# Reshaping a minibinder against a GyrI-like protein

The starting design was a 68-residue minibinder that laid two helices against its target, a GyrI-like domain-containing protein from Bacillaceae. All structures and binding outcomes here were computed, not measured.

Target sequence: MKHTIVERDAFQVAGIKKEISCDNEDKDIQLLWGEATKSGIADLLVQLNNGQINGLLAIYDNYNETQNTWDYWIATQFHGNVPDELSSFEVPPSRWVVFEVHGLIPEAIENVWKQIDSGWLPSNGYETADIASLEVYKEFYPYHSDSYSEIWVPIR

Starting design: SLNKPSKKQKKKLRKILKELEKIRKPANKVFDELAEDPGASDEAILEQVKLFSFVMSAMFITKEMIAA

The predicted pose of the binder on its target:
Amino acid sequence: MKHTIVERDAFQVAGIKKEISCDNEDKDIQLLWGEATKSGIADLLVQLNNGQINGLLAIYDNYNETQNTWDYWIATQFHGNVPDELSSFEVPPSRWVVFEVHGLIPEAIENVWKQIDSGWLPSNGYETADIASLEVYKEFYPYHSDSYSEIWVPIR
Amino acid sequence: SLNKPSKKQKKKLRKILKELEKIRKPANKVFDELAEDPGASDEAILEQVKLFSFVMSAMFITKEMIAA
């Protein structure tokens, strides 16, 4: 898999969060993106972005083993006063493996996650950090054959 | 550097933006119907999200051109 290693200081993200179930993950995620688009939140996040990571972020955080749920964010890197309709948190400083994702969404992102989840990090001598993982979407419309996105996995 | 549109071109771009906003209204209705339908497939919801994303991308580009 095409990848790079980057190091980032702590950074703030601003966005919306929802607890989603792994049992109905695809539907819950698609509905949240639809709501963010309908409400104008997605457009607001693109306008707010002022950090080094350009684009909209899907953030997976706080896996709950009892409920089989994630805290899922639609967010952007933003330093400043966060609007009242948004939530925020600070992503701790970390090293990251940045995987290149090429092609139609969601299939391309799912295929790269499948390869990561089959033991790519330990096979390459990396240990995952206990920090949120990111998907980076650099454009509103990633549904085309030459689309580019990224998966950021935190490492120790 | 970005090309700066003329005052006349900005007026046309604002008209395009208004037409894109009109397209959102029926798209919102279809999304709401799918979101409320427990039988809606993941594929149908994704197709509607794709339509939203396309319209919003066009609106974003148009706004950036106006602001240039």

On the binder's first helix, F31 covered target L31, G34 and E35, while binder D32 formed a salt bridge with target K38. The second helix ran from the target's helical K27 and Q30 to its aromatic loop residues F140, Y141 and Y143. Each step below modified the parent, meaning the best design up to that point.

## N28->D and S53->T

Binder N28, in the first helix, rested against target K38, and binder S53, in the second, against target Y141 and Y143. Introducing aspartate and threonine gave an improvement in predicted binding, and this design became the parent.

D28 formed a salt bridge with target K38, and T53 added a contact with target F140, although binder F60 lost its packing. Charge pairing or threonine's extra methyl group could explain the gain, but neither was tested alone.

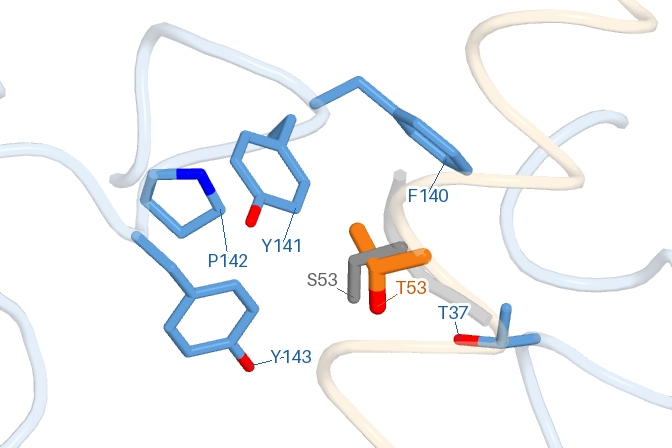
S53->T near target F140, Y141 and Y143, with the old side chain gray, the new one orange and target residues blue. Only one of the repeated predictions is pictured each time, with dashes for its possible hydrogen bonds; the text follows the consensus of the predictions, so the two can differ.

## P38->S

Binder P38, in the loop between the helices, made a backbone hydrogen bond to target K27. With serine there, the binder ended up binding worse in the prediction. The hydrogen bond survived, so the cost may have come from losing proline's rigidity.

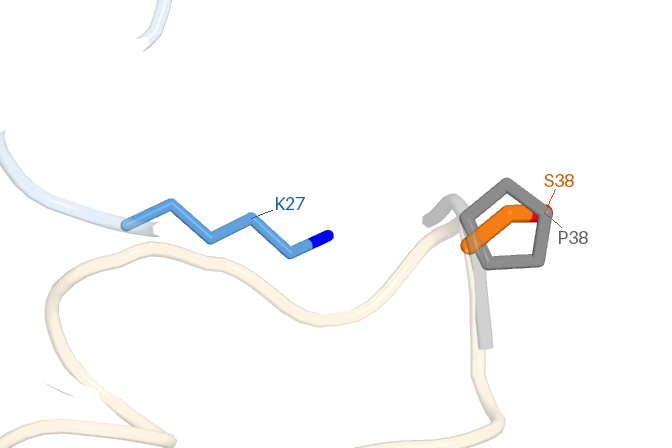
P38->S beside target K27.

## A40->G

The backbone of binder A40, in the same loop, also bonded to target K27. For the binder carrying glycine, the modelled association was disfavored relative to the parent. Again the bond remained. Glycine allows more backbone conformations, which probably made the loop costlier to hold in place.

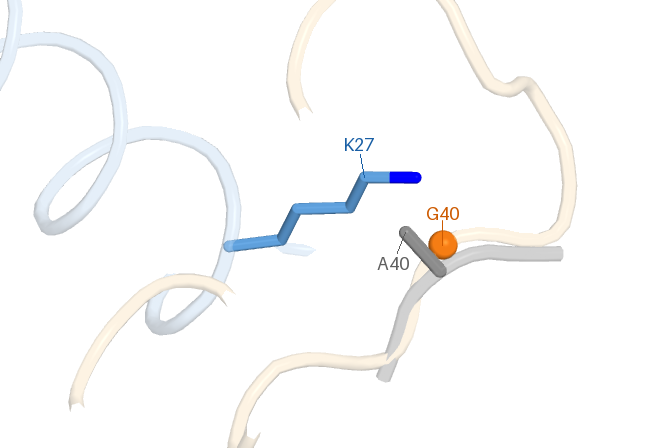
A40->G beside target K27.

## F31->L

The ring of binder F31 lay across L31, G34 and E35 of a target helix. Introducing leucine brought a large decline in predicted binding. Of those partners, the leucine kept only G34. Glycine leaves a shallow opening on a helix surface, which a broad ring plausibly covered better.

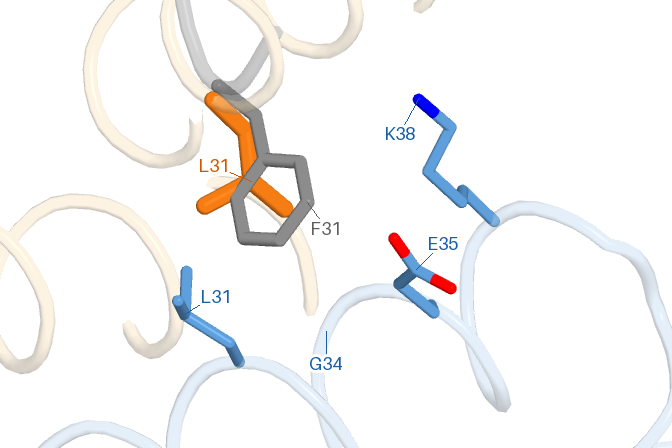
Binder F31->L facing target L31, G34, E35 and K38.

## A35->P

Binder A35, in the first helix, only grazed target L31. After replacement with proline, the binder was predicted to bind far worse. Proline packed against target L31, but binder D37 and P38 lost their backbone hydrogen bonds to target K27. Lacking an amide hydrogen, proline may have distorted the helix and displaced the following loop.

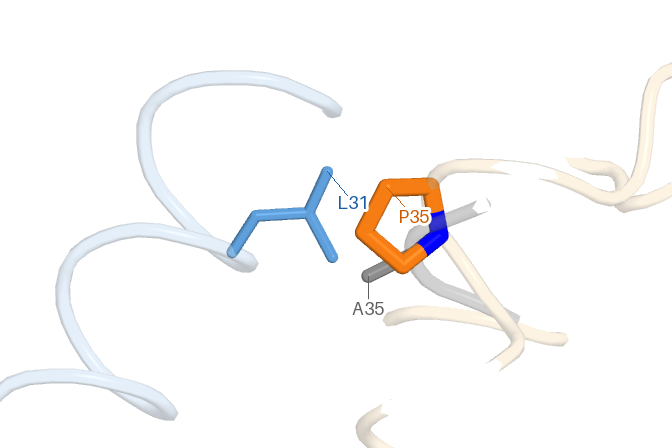
A35->P next to target L31.

## A40->M and I45->T

Binder A40 bonded to target K27 from the loop, while binder I45, in the second helix, touched target K27, Q30 and L31. With methionine and threonine in their places, the computed association was strongly disfavored relative to the parent.

M40 packed against target K27, but T45 no longer did, and binder P38 lost its hydrogen bond there. Either a bulkier loop or a smaller, more polar helix residue could have been responsible.

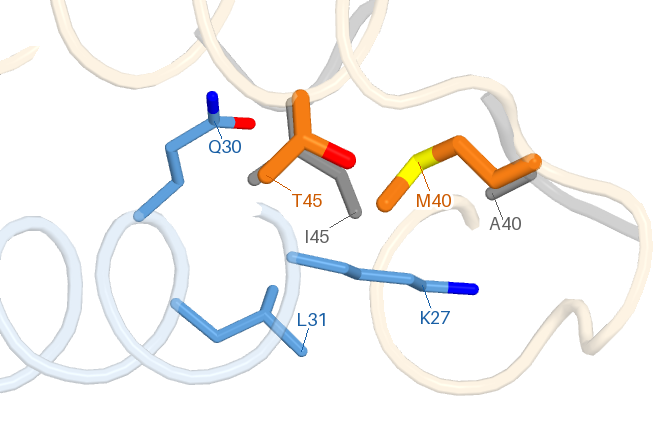
A40->M and I45->T with target K27, Q30 and L31.

## L46->R and F60->L

In the binder's second helix, L46 touched target P106 and F60 brushed target Q47. Introducing arginine and leucine produced a decline in predicted binding.

R46 reached target Q30 as well as P106, and L60 met target D43 and F140, but binder D37 and D42 lost contact with target K27. Those losses may have outweighed the gains, though the step did not separate the replacements.

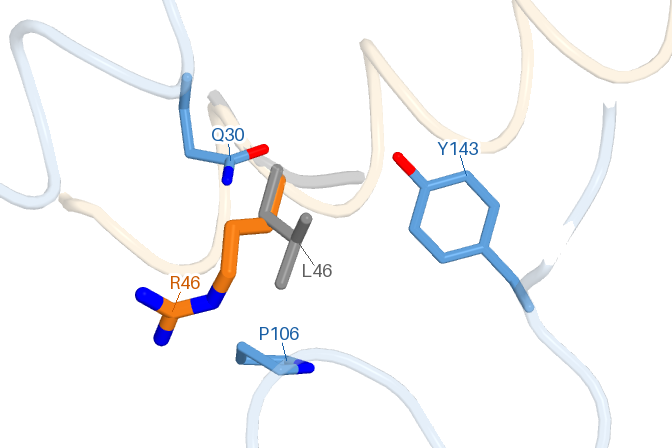
L46->R among target Q30, P106 and Y143.

## M56->L

Binder M56, in the second helix, lay against target T37. With leucine instead, the modelled binding ended up weaker. That contact persisted, but neighboring binder S57 lost target F140. Branched leucine perhaps fitted less readily than flexible methionine.

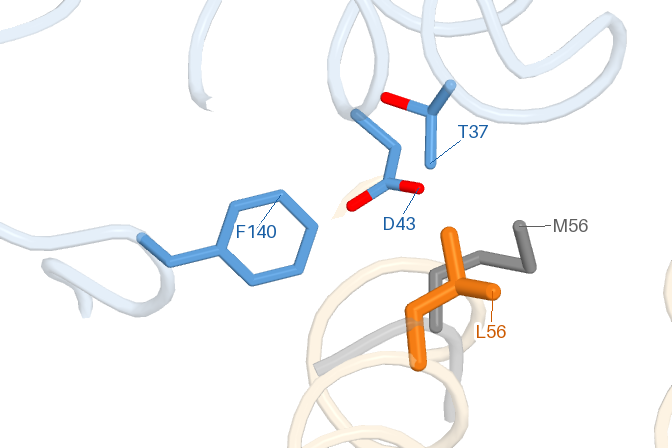
M56->L near target T37, D43 and F140.

## F52->M

Binder F52, in the second helix, leaned on target K38 in the parent. For the binder carrying methionine, the predicted association was favored over the parent, so this design became the new parent, retaining D28 and T53.

M52 touched both G34 and K38 of the target, and binder V49 gained target W33, although binder D37 lost its hydrogen bond to target K27. The slimmer side chain probably let the helix settle more snugly.

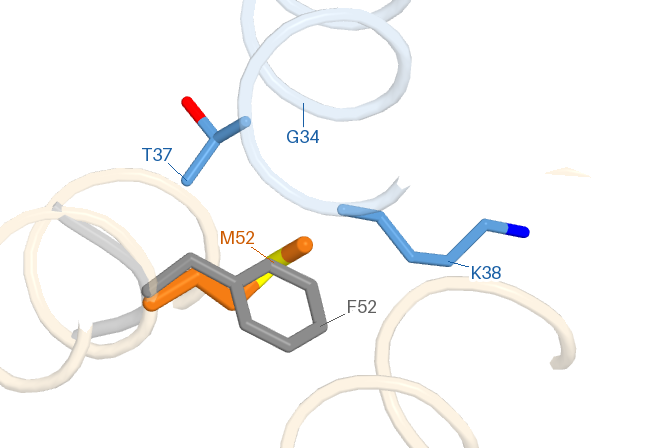
F52->M against target G34, T37 and K38.

## F54->M

Binder F54, in the second helix, contacted target Y141. Introducing methionine gave no appreciable shift in predicted binding, and the parent was kept. M54 touched the same tyrosine, suggesting that this contact did not require a ring.

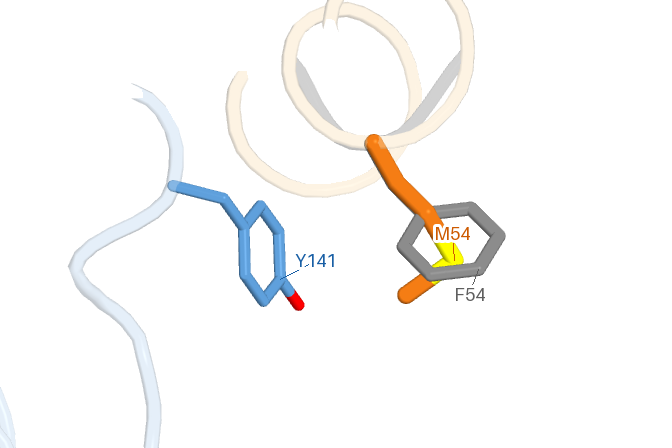
F54->M beside target Y141.

## F31->S and F54->H

Binder F31 covered target L31, G34 and E35, while binder F54 met target Y141. With serine and histidine substituted, the binder ended up binding far worse in the prediction.

The variant could not be placed reliably on the target, leaving its contacts unknown. Losing the F31 ring was the likelier cause, given the earlier leucine result, but histidine may have contributed.

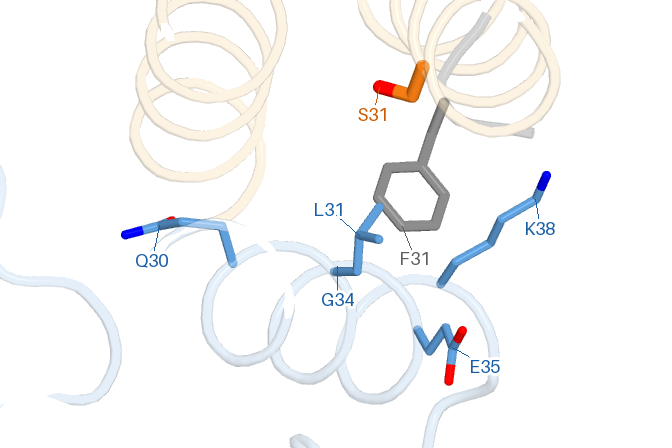
F31->S with target L31, G34 and E35.

## V49->Q and S57->P

Along the second helix, binder V49 touched target W33 and G34, and binder S57 touched target F140. For the binder carrying glutamine and proline, the computed association was much less favorable than the parent's.

Q49 hydrogen-bonded to target Y143 but left G34. P57 made no lasting contact, and binder T53 lost target F140. A polar group in a close-packed site and a proline within a helix were both plausible causes.

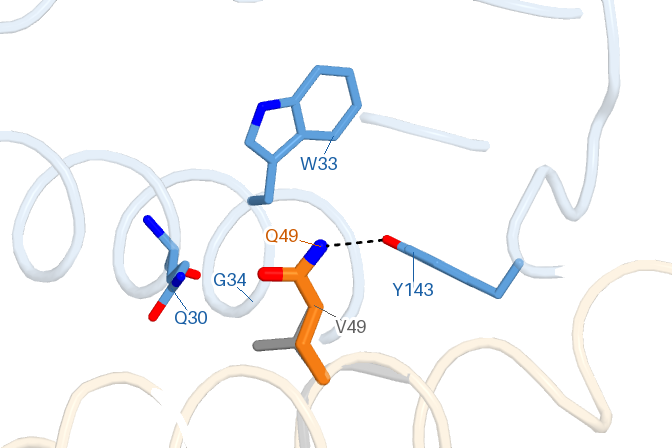
V49->Q among target Q30, W33, G34 and Y143.

## F54->L and F60->L

Binder F54 and F60 rested on target Y141 and V46, respectively. Introducing leucine at both left predicted binding about the same, and the parent stayed. L54 retained target Y141, while L60 moved to target D43 and F140. Both positions appeared to tolerate a smaller hydrophobic residue, hinting that arginine had caused the decline when L46->R accompanied F60->L.

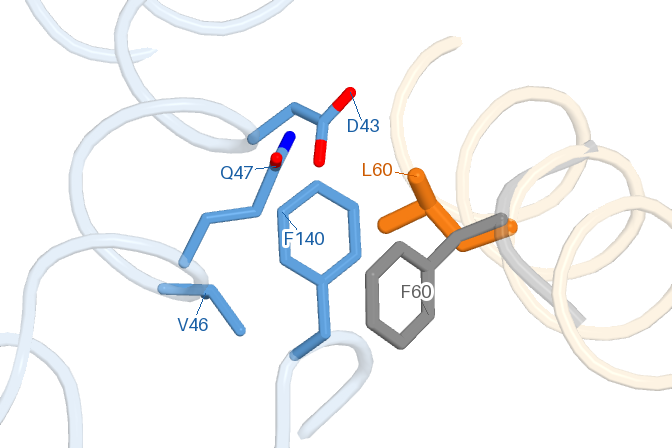
F60->L near target D43, V46, Q47 and F140.

## L46->A and T53->D

Binder L46 contacted target Q30 and P106, and binder T53 sat against target F140, Y141 and Y143. With alanine and aspartate, the binder was predicted to bind far worse.

A46 lost target P106. D53 hydrogen-bonded to target T37 and Y143 but lost F140. Those bonds may not have repaid the cost of burying a charge among aromatic rings, though shortening binder L46 could also have mattered.

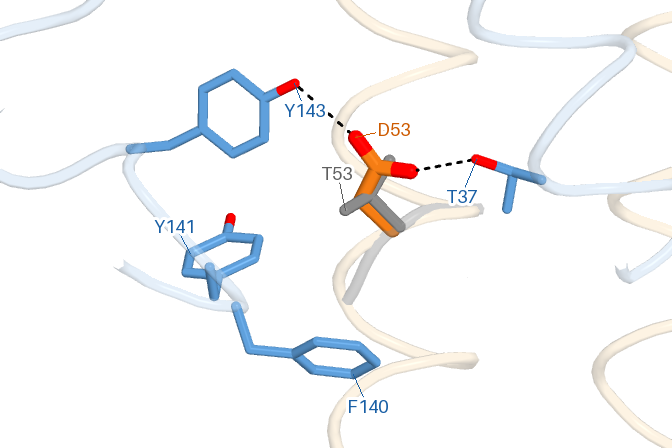
T53->D among target T37, F140, Y141 and Y143.

## F31->R

In the parent, binder F31 still spanned target L31, G34 and E35. For the binder carrying arginine, the modelled association was strongly disfavored, and no dependable bound arrangement emerged. Arginine might in principle have paired with target E35, but, like leucine and serine, it presumably could not replace the aromatic face.

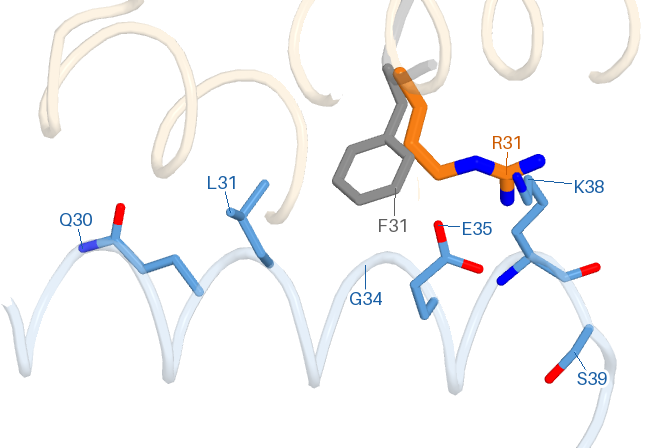
F31->R, laid onto the parent's pose, near target L31, G34, E35 and K38.

## V49->Y

Binder V49 sat against target W33 and G34. Introducing tyrosine caused a steep decline in predicted binding.

Y49 kept both partners, reached target Y143 and hydrogen-bonded to target T37. However, binder I45 and L46 lost target Q30, and binder A40 lost its bond to target K27. The large ring probably wedged that end of the helix away.

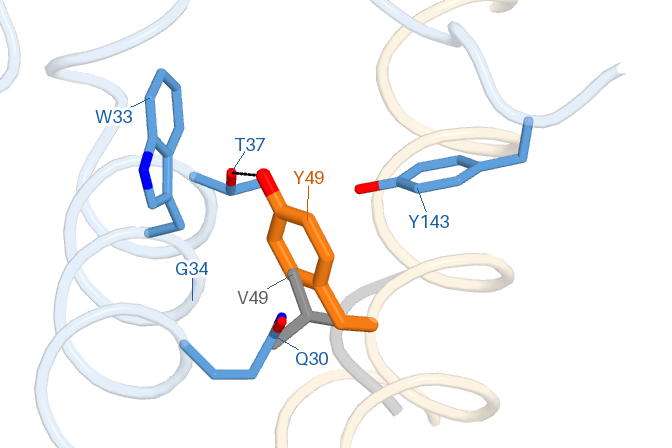
V49->Y among target Q30, W33, G34, T37 and Y143.

## V49->A and F60->I

Binder V49 touched target W33 and G34, while binder F60 touched target V46. With alanine and isoleucine, the binder ended up with weaker predicted binding. A49 only skimmed target G34, and I60 shifted to target D43 and F140. Since leucine had made that shift without evident cost alongside F54->L, underfilling binder position 49 seemed the likelier explanation.

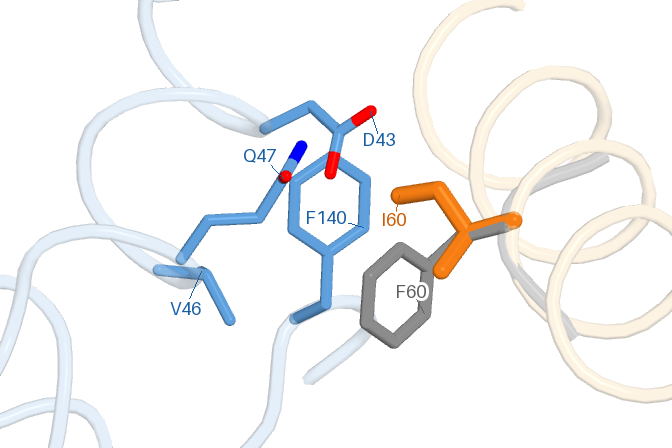
F60->I near target D43, V46, Q47 and F140.

## The resulting design and what the target favored

The best design carried N28->D, F52->M and S53->T. It was predicted to bind far better than the starting design, with a confidently modelled interface.

Final design: SLNKPSKKQKKKLRKILKELEKIRKPADKVFDELAEDPGASDEAILEQVKLMTFVMSAMFITKEMIAA

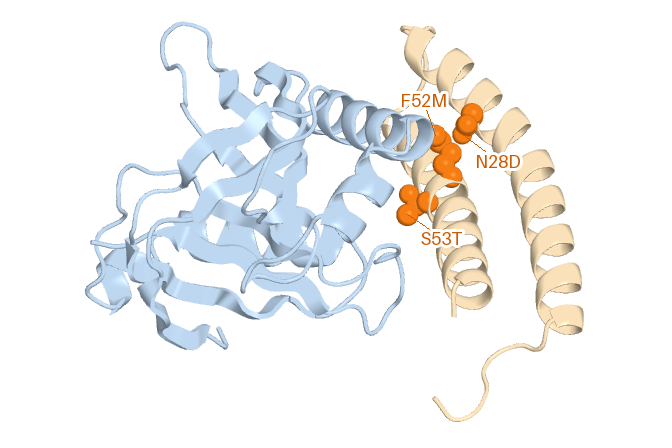
The final complex, with the target pale blue, the binder pale orange and the side chains from N28->D, F52->M and S53->T as orange spheres.

The predictions favored close, mostly nonpolar packing around target G34. On the binder, that meant phenylalanine at 31, flexible methionine at 52 and medium-sized valine at 49. Binder I45, L46 and M56 extended this surface and were best retained, although the first two were changed only in pairs. Binder positions 54 and 60 accepted some other hydrophobic residues.

Threonine at binder 53, against the target's aromatic loop, was favored jointly with aspartate at binder 28, near target K38. In the final model, however, only binder D32 kept a salt bridge to that lysine. The binder's loop did best with P38 and A40 presenting their backbones to target K27.

The predictions disfavored removing the binder's F31 ring, loosening its loop or crowding its position 49. They also went against variants with proline in the interface helices or added polarity at binder 45, 46, 49 or 53, even when new contacts formed.